Substitutions in a minibinder against DsrE

The starting design is a helical minibinder of 70 residues, and modelling cannot say with confidence how it sits on its target, the bacterial sulfur reduction protein DsrE. All structures and outcomes here are computed rather than measured, so every verdict on binding is a prediction from a modelled interface.

Target sequence: MNVLLVINESPYGSERAWNALRLATALQQEVPDTRIRIFLLSDGVYAALPEHHRPEGSYNIGQMLANLIANGAEVLACITCTDQRGLWASRLIEGVQPGSMVELAHWTAEADKVMVF

Starting binder sequence: GGEEDRIRADMLRLLAAIEAEGLMRDDPRMQAELERARKGIREAPLGEAVAFFREFLREYREFERALRAQ

Computed backbone of the complex, before any changes:
Amino acid sequence: MNVLLVINESPYGSERAWNALRLATALQQEVPDTRIRIFLLSDGVYAALPEHHRPEGSYNIGQMLANLIANGAEVLACITCTDQRGLWASRLIEGVQPGSMVELAHWTAEADKVMVF
Amino acid sequence: GGEEDRIRADMLRLLAAIEAEGLMRDDPRMQAELERARKGIREAPLGEAVAFFREFLREYREFERALRAQ
């Protein structure tokens, strides 16, 4: 089953990015044969910055994303969105690749489920 | 079209920002990789253009990591 999660919201400005990654993690752990694809749009691209420094006991979006990638999730960050924010794609955590709206369209067409956060 | 042209321009601006950091200034291999990526981004169909961009970023990340290890 192909699941596409589209994340628009910045980390820590709301719980939307957290809920998206929490769901993705649960899908990897509890639902066999699930392929996770995550597309970061708008302020969602900040989820892929390295070195999220969080208070002890608080969730860490950067770490959750890195764990998902380590377990096989495919993650794309919008090229236009990173450019507009002055973010270099090479500055994102390892495993996050630059992606375009064309790739988002293909991922959307291929998905069995699409969840937008 | 307009969206494709915007995506190409965004990739070229990001490459220019990386070049402006100066790490590659005296490295002929990385200069050649940068020019290969620019050519691919300008000339190839968009999907291939994005692939050229991704390959350059992979090479640059490895190059930067190697410099930091020195």
């Amino acid at each position: 089953m192909n699941v596409l999660l589209v994340i628009n919201e910045s980390p820590y400005g709301s719980e939307r990015a957290w809920n998206a990654l929490r769901l993705a993690t649960a899908l990897q752990q509890e639902v066999p044969d699930t392929r996770i694809r995550i597309f970061l749009l708008s302020d969602g691209v900040y989820a892929a910055l390295p070195e999220h420094h969080r208070p002890e006991g608080s969730y860490n979006i950067g770490q959750m994303l890195a764990n998902l990638i380590a377990n096989g999730a495919e993650v794309l960050a919008c090229i236009t969105c990173t450019d507009q924010r002055g973010l270099w794609a090479s500055r994102l955590i390892e495993g996050v690749q630059p992606g375009s709206m064309v790739e988002l369209a293909h991922w959307t067409a291929e998905a069995d489920k699409v969840m937008v956060f | 079209g307009g969206e494709e042209d915007r995506i190409r321009a965004d990739m070229l601006r990001l490459l220019a920002a990386i070049e402006a950091e100066g790490l590659m200034r005296d490295d002929p291999r990385m200069q050649a990789e940068l020019e290969r990526a620019r050519k691919g981004i300008r000339e190839a169909p968009l999907g291939e253009a994005v692939a050229f961009f991704r390959e350059f970023l992979r090479e640059y990340r490895e190059f930067e990591r190697a410099l930091r290890a020195q």

Each step alters the best design so far, called the incumbent, and is judged against it. Substituted positions always belong to the binder.

1. Q: What follows from L to N at position 14, in helix 1, together with G to L at position 47, in helix 3? A: The modelled interface improves, and both substitutions are kept. The binder now has a well-defined placement. N14 rests against target W88 and hydrogen bonds to the backbone of target A89, while L47 meets target V102 and E103. Either the polar amide or the added nonpolar surface could help, but this step cannot separate them.

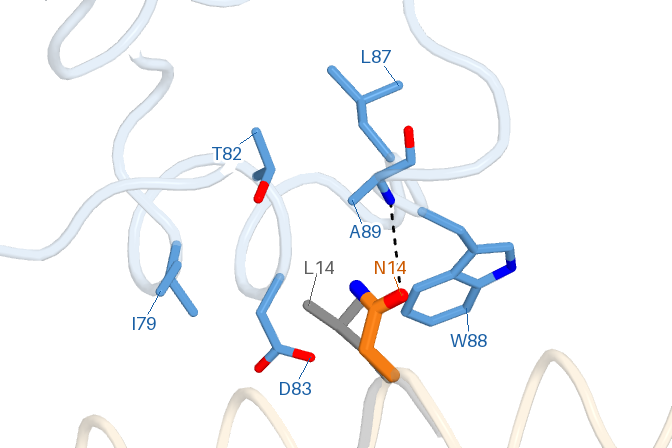
L to N at position 14, with the old side chain gray, the new one orange, and target residues including W88 and A89 blue. These views use one predicted model apiece and draw its polar contacts as dashes; the description keeps to bonds found in a majority of the models.

2. Q: How does I to T at position 7, in helix 1, fare? A: It improves the modelled interface and joins the incumbent. Isoleucine touches target S100, whereas threonine lies against target I79, and binder E3 gains contact with target M101. The smaller side chain may let this end of the helix settle more comfortably.

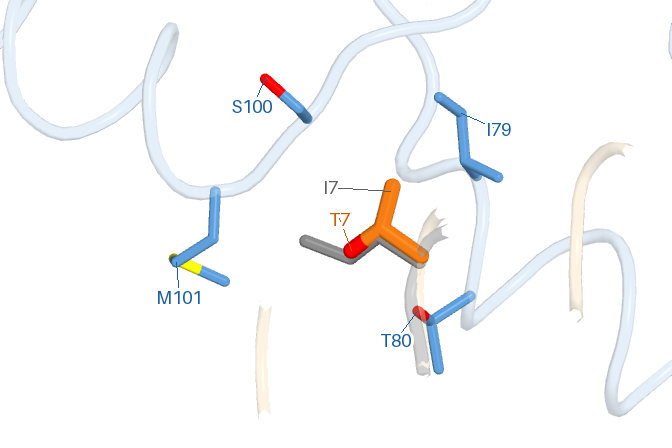
I to T at position 7, with target I79, T80, S100 and M101.

3. Q: What does L to H at position 47 do? A: The modelled interface deteriorates, so leucine stays. Histidine makes no lasting contact where leucine leans on target V102 and E103. A polar ring is probably a poorer match for the valine and the hydrocarbon part of the glutamate.

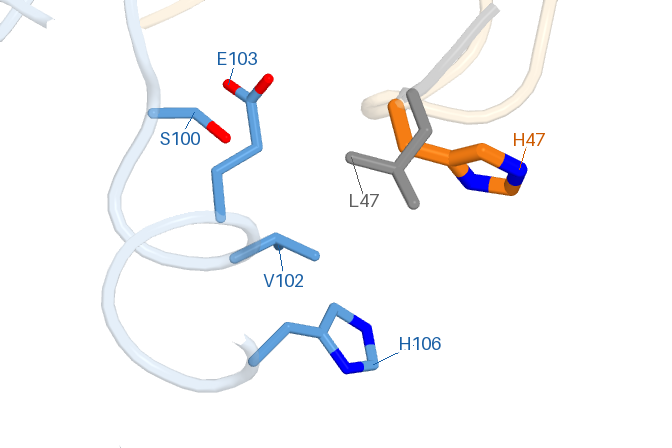
L to H at position 47, with target V102, E103 and H106.

4. Q: What comes of D to A at position 10, in helix 1? A: The modelled interface improves greatly, and A10 is carried forward. Aspartate hydrogen bonds to target T80 but puts its negative charge close to target D83. Alanine gives up that bond, still touches both residues and adds target I79, so relief of repulsion is a likely explanation. Elsewhere, binder R61 gains a hydrogen bond to the backbone of target S90, while binder Y60 loses contact with that serine.

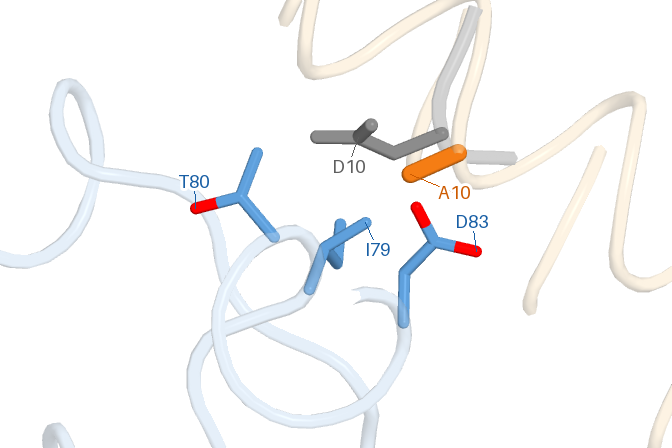
D to A at position 10, with target I79, T80 and D83.

5. Q: How does R to E at position 54, in helix 3, compare? A: The modelled interface deteriorates, and the incumbent stands. Both side chains lie along target Q97 and P98, but only arginine hydrogen bonds to the P98 backbone and forms a salt bridge with target E103. Losing these polar links on reversing the charge probably accounts for the result.

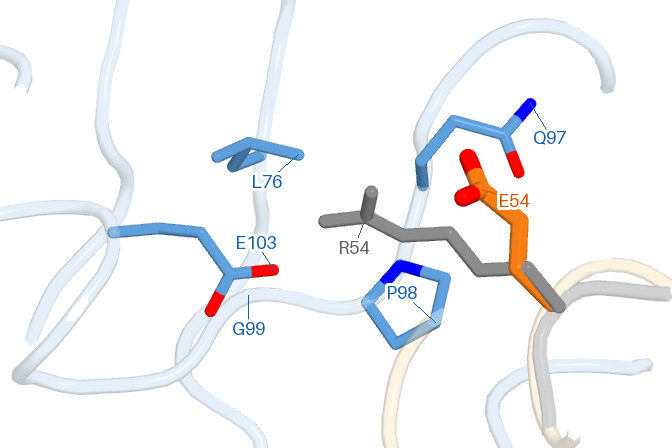
R to E at position 54, with target Q97, P98 and E103.

6. Q: What happens with M to W at position 11, in helix 1, plus E to D at position 64, in helix 3? A: The modelled interface deteriorates sharply, and neither is kept. Tryptophan touches target I79 as methionine does, while the shorter aspartate loses the salt bridge to target R91. Binder T7 and V50 part from I79, and binder L47 from target E103, although new contacts form with target S90, E94 and V102. Crowding around I79, the lost bridge or both could be responsible.

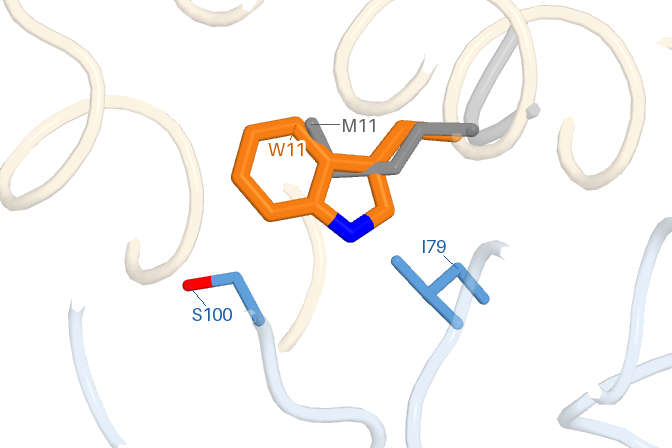
M to W at position 11, with target I79 and S100.

7. Q: What is the effect of F to R at position 53, in helix 3? A: A large deterioration of the modelled interface leaves phenylalanine in place. Its ring sits against target A89 and P98, and with arginine the binder can no longer be placed reliably. This nonpolar patch seems ill suited to a charged group.

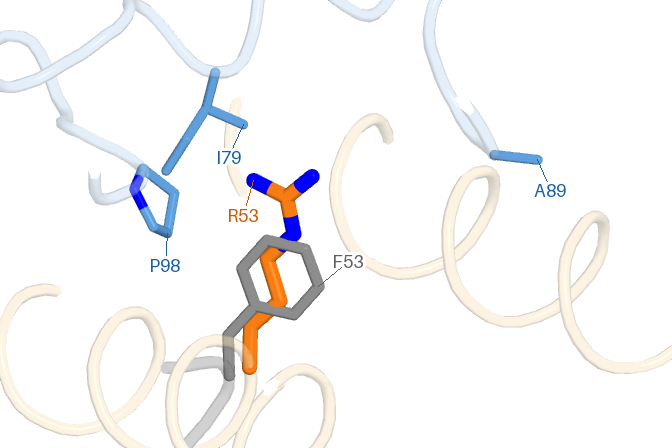
F to R at position 53, with target I79, A89 and P98.

8. Q: Where does M to F at position 11 lead? A: The modelled interface is about the same, and methionine remains. The ring keeps target I79 and reaches target P98, but binder T7 and V50 lose their contact with I79. Contacts around target S90 also shift, and the gains and losses may cancel.

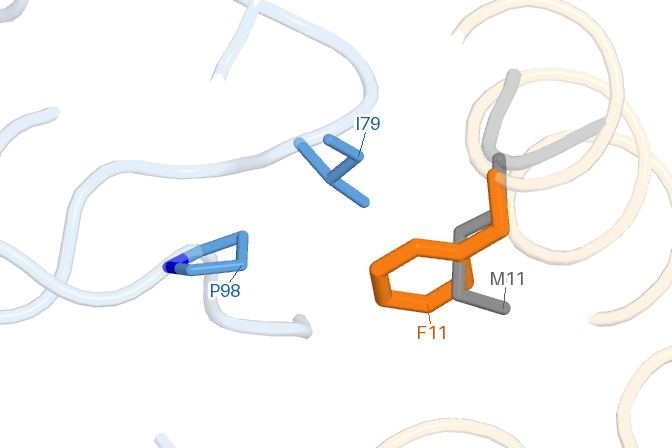
M to F at position 11, with target I79 and P98.

9. Q: What about R to H at position 61, in helix 3? A: Little changes in the quality of the modelled interface, so the incumbent stands. Arginine hydrogen bonds to the backbone of target A89, S90 and L92. Histidine simply rests on S90, which binder I18 now touches too. Those hydrogen bonds appear to matter less than the structure suggests.

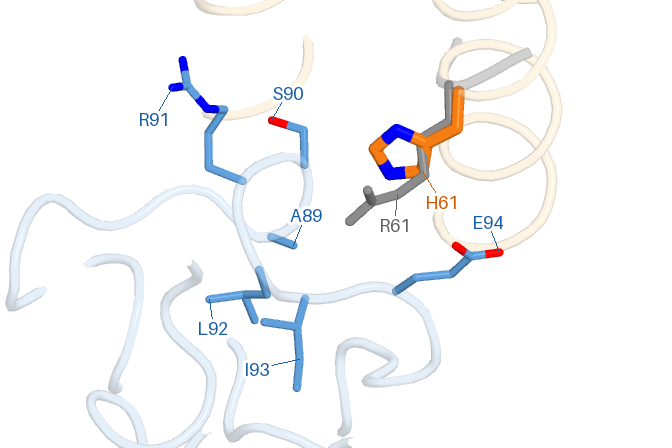
R to H at position 61, with target A89, S90 and L92.

10. Q: How does A to Y at position 10 turn out? A: The modelled interface deteriorates, and alanine is retained. Tyrosine keeps target I79 and D83, trades T80 for T82 and W88, and hydrogen bonds to T82 and the target backbone at L87 and A89. Binder R13 and N14 also gain contacts, but binder E3, M11 and R61 stop resting on target M101, I79 and S90, respectively. Making room for the ring may cost more than its new bonds repay.

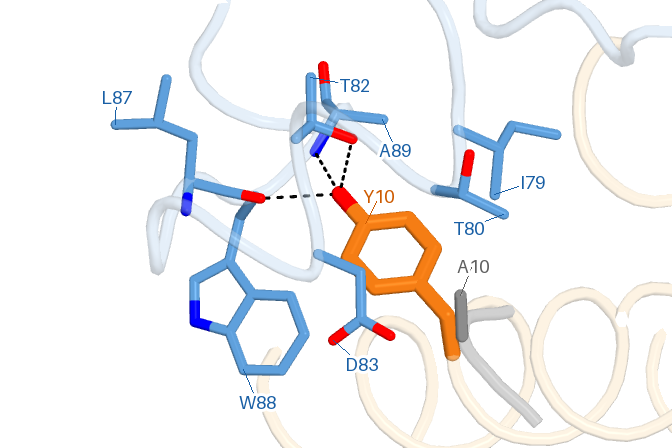
A to Y at position 10, with target I79, T82, D83 and W88.

11. Q: What results from N to T at position 14 combined with R to A at position 61? A: With this pair the modelled interface deteriorates, and both are dropped. Threonine only grazes target A89, lacking asparagine's backbone hydrogen bond and its contact with target W88. Alanine has none of arginine's steady contacts, and binder R65 loses its salt bridge to target E94. This step alone cannot divide the blame.

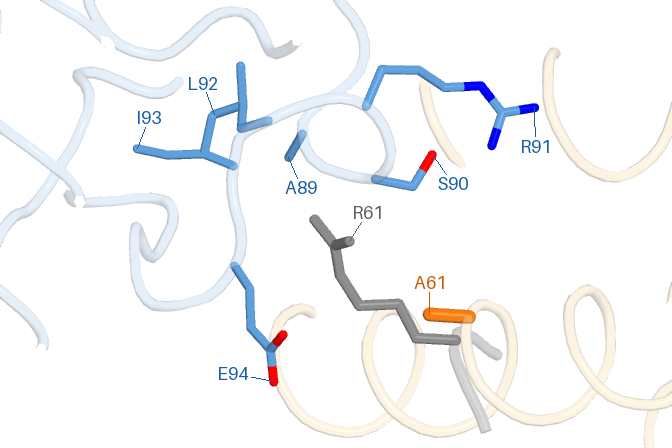
R to A at position 61, with target A89, S90, L92 and E94.

12. Q: What does L to F at position 47 bring? A: The modelled interface holds roughly level, and leucine stays. Phenylalanine covers target V102 and E103 and extends to H106. Other contacts come and go, with the salt bridges from binder R54 and E64 among the losses. The site seems to accept either hydrophobic side chain.

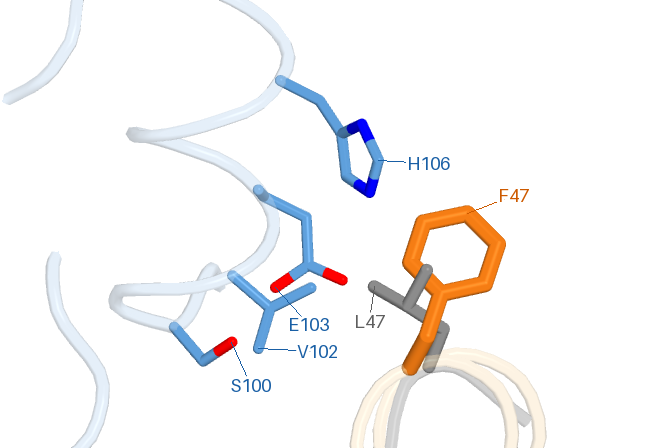
L to F at position 47, with target V102, E103 and H106.

13. Q: How does the design respond to V to E at position 50, in helix 3? A: Its modelled interface deteriorates, so valine is kept. Glutamate preserves the contact with target I79 and adds a hydrogen bond to target S100, but it lies near target E103. Repulsion between the acids probably outweighs the new bond.

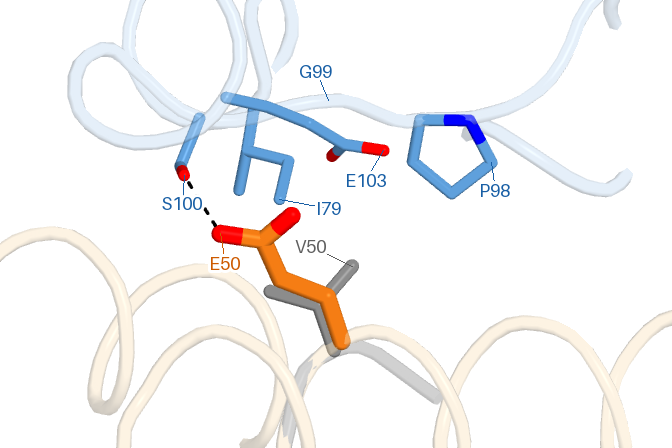
V to E at position 50, with target I79, S100 and E103.

14. Q: What happens when V to I at position 50 accompanies R to A at position 61? A: The modelled interface is no better or worse to speak of, and the incumbent stands. Isoleucine meets target I79 as valine does. Arginine's backbone hydrogen bonds and the bridge from binder R65 to target E94 disappear, while binder I18 reaches target S90. Either these losses are cheap or something offsets them.

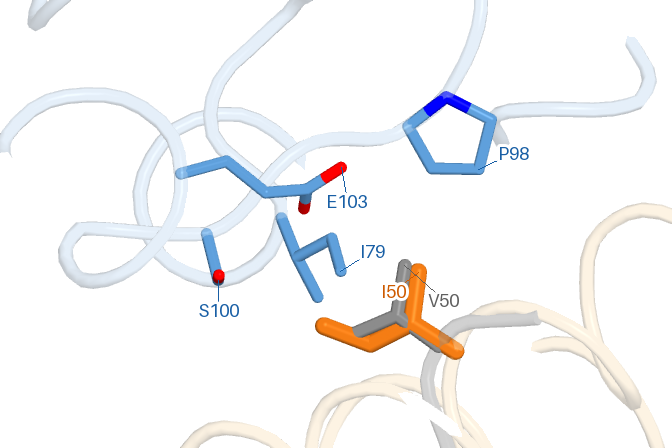
V to I at position 50, with target I79, P98, S100 and E103.

15. Q: What does V to I at position 50 do alone? A: It leaves the modelled interface about level and is not adopted. Contact with target I79 persists, binder I18 gains target S90, and binder E3 loses target M101. Comparison with step 14 suggests that alanine at 61 costs little. That points toward threonine at 14 as the trouble in step 11, although it is not tested by itself.

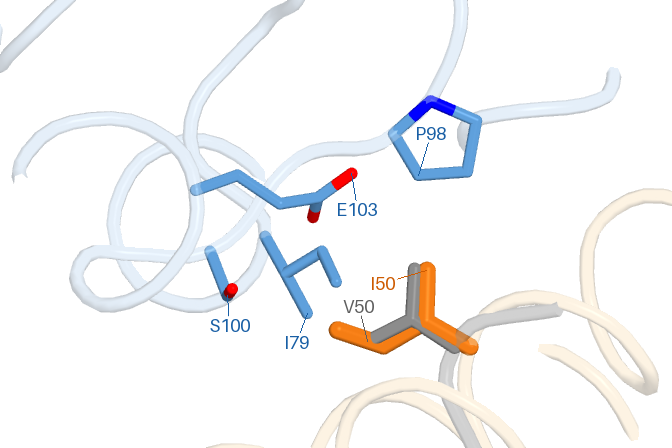
V to I at position 50, beside target I79, P98, S100 and E103.

16. Q: What is the outcome of A to L at position 10? A: The modelled interface deteriorates severely, and alanine remains. Leucine touches the same target residues, I79, T80 and D83, so the contacts do not explain the result. One possibility is that it crowds a tight site without the hydrogen bonds that partly compensate for tyrosine's bulk.

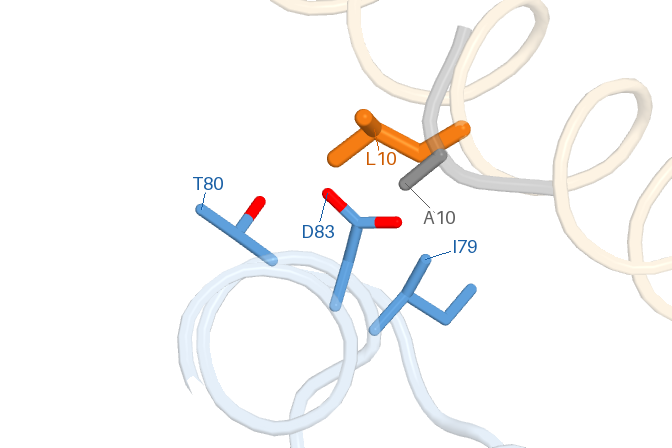
A to L at position 10, with target I79, T80 and D83.

17. Q: How does R to F at position 61 fare? A: The modelled interface deteriorates, and arginine stays. Phenylalanine rests on target S90 without the backbone hydrogen bonds, and binder E64 loses its bridge to target R91. Each loss is tolerated in another step, so the cause may be their combination, or a large nonpolar ring beside polar backbone.

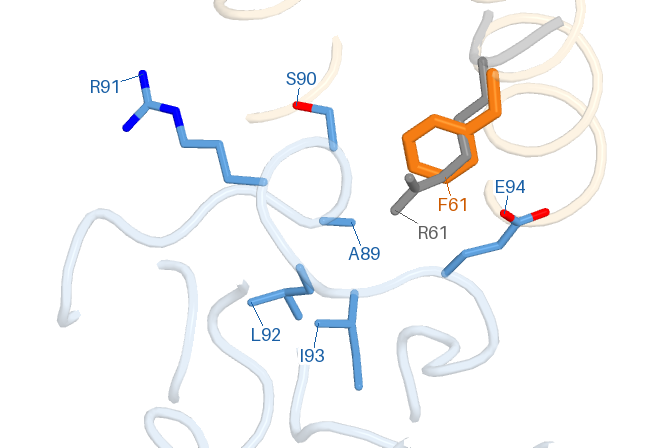
R to F at position 61, with target A89, S90, R91 and L92.

The best design overall is the incumbent from step 4, whose modelled interface is greatly improved over the start. It carries I to T at position 7, D to A at position 10, L to N at position 14 and G to L at position 47.

Final binder sequence: GGEEDRTRAAMLRNLAAIEAEGLMRDDPRMQAELERARKGIREAPLLEAVAFFREFLREYREFERALRAQ

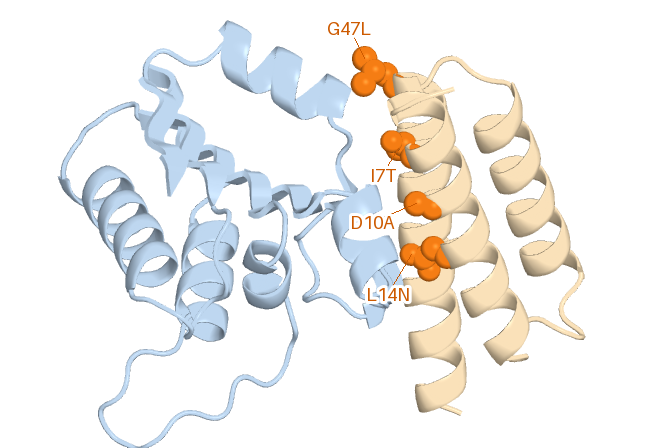
The whole final complex, with the target pale blue, the binder pale orange and the side chains that differ from the start as orange spheres.

For this target, the predictions favor a binder whose helices 1 and 3 gather around target I79 and the nearby A89 and P98. On helix 1, they favor small side chains, alanine at 10 and threonine at 7, with methionine or phenylalanine at 11. Asparagine at 14 offers a hydrogen bond to the target backbone, though its support comes only from paired substitutions.

On helix 3, they favor leucine or phenylalanine at 47, valine or isoleucine at 50, phenylalanine at 53, and arginine at 54 to pair with target E103. Position 61 is more forgiving, accepting arginine, histidine and apparently alanine.

The predictions argue against acids near target D83 or E103, bulk at binder position 10, histidine at 47, arginine at 53 and phenylalanine at 61. Extra contacts alone do not ensure a better modelled interface, and size and charge appear to matter more.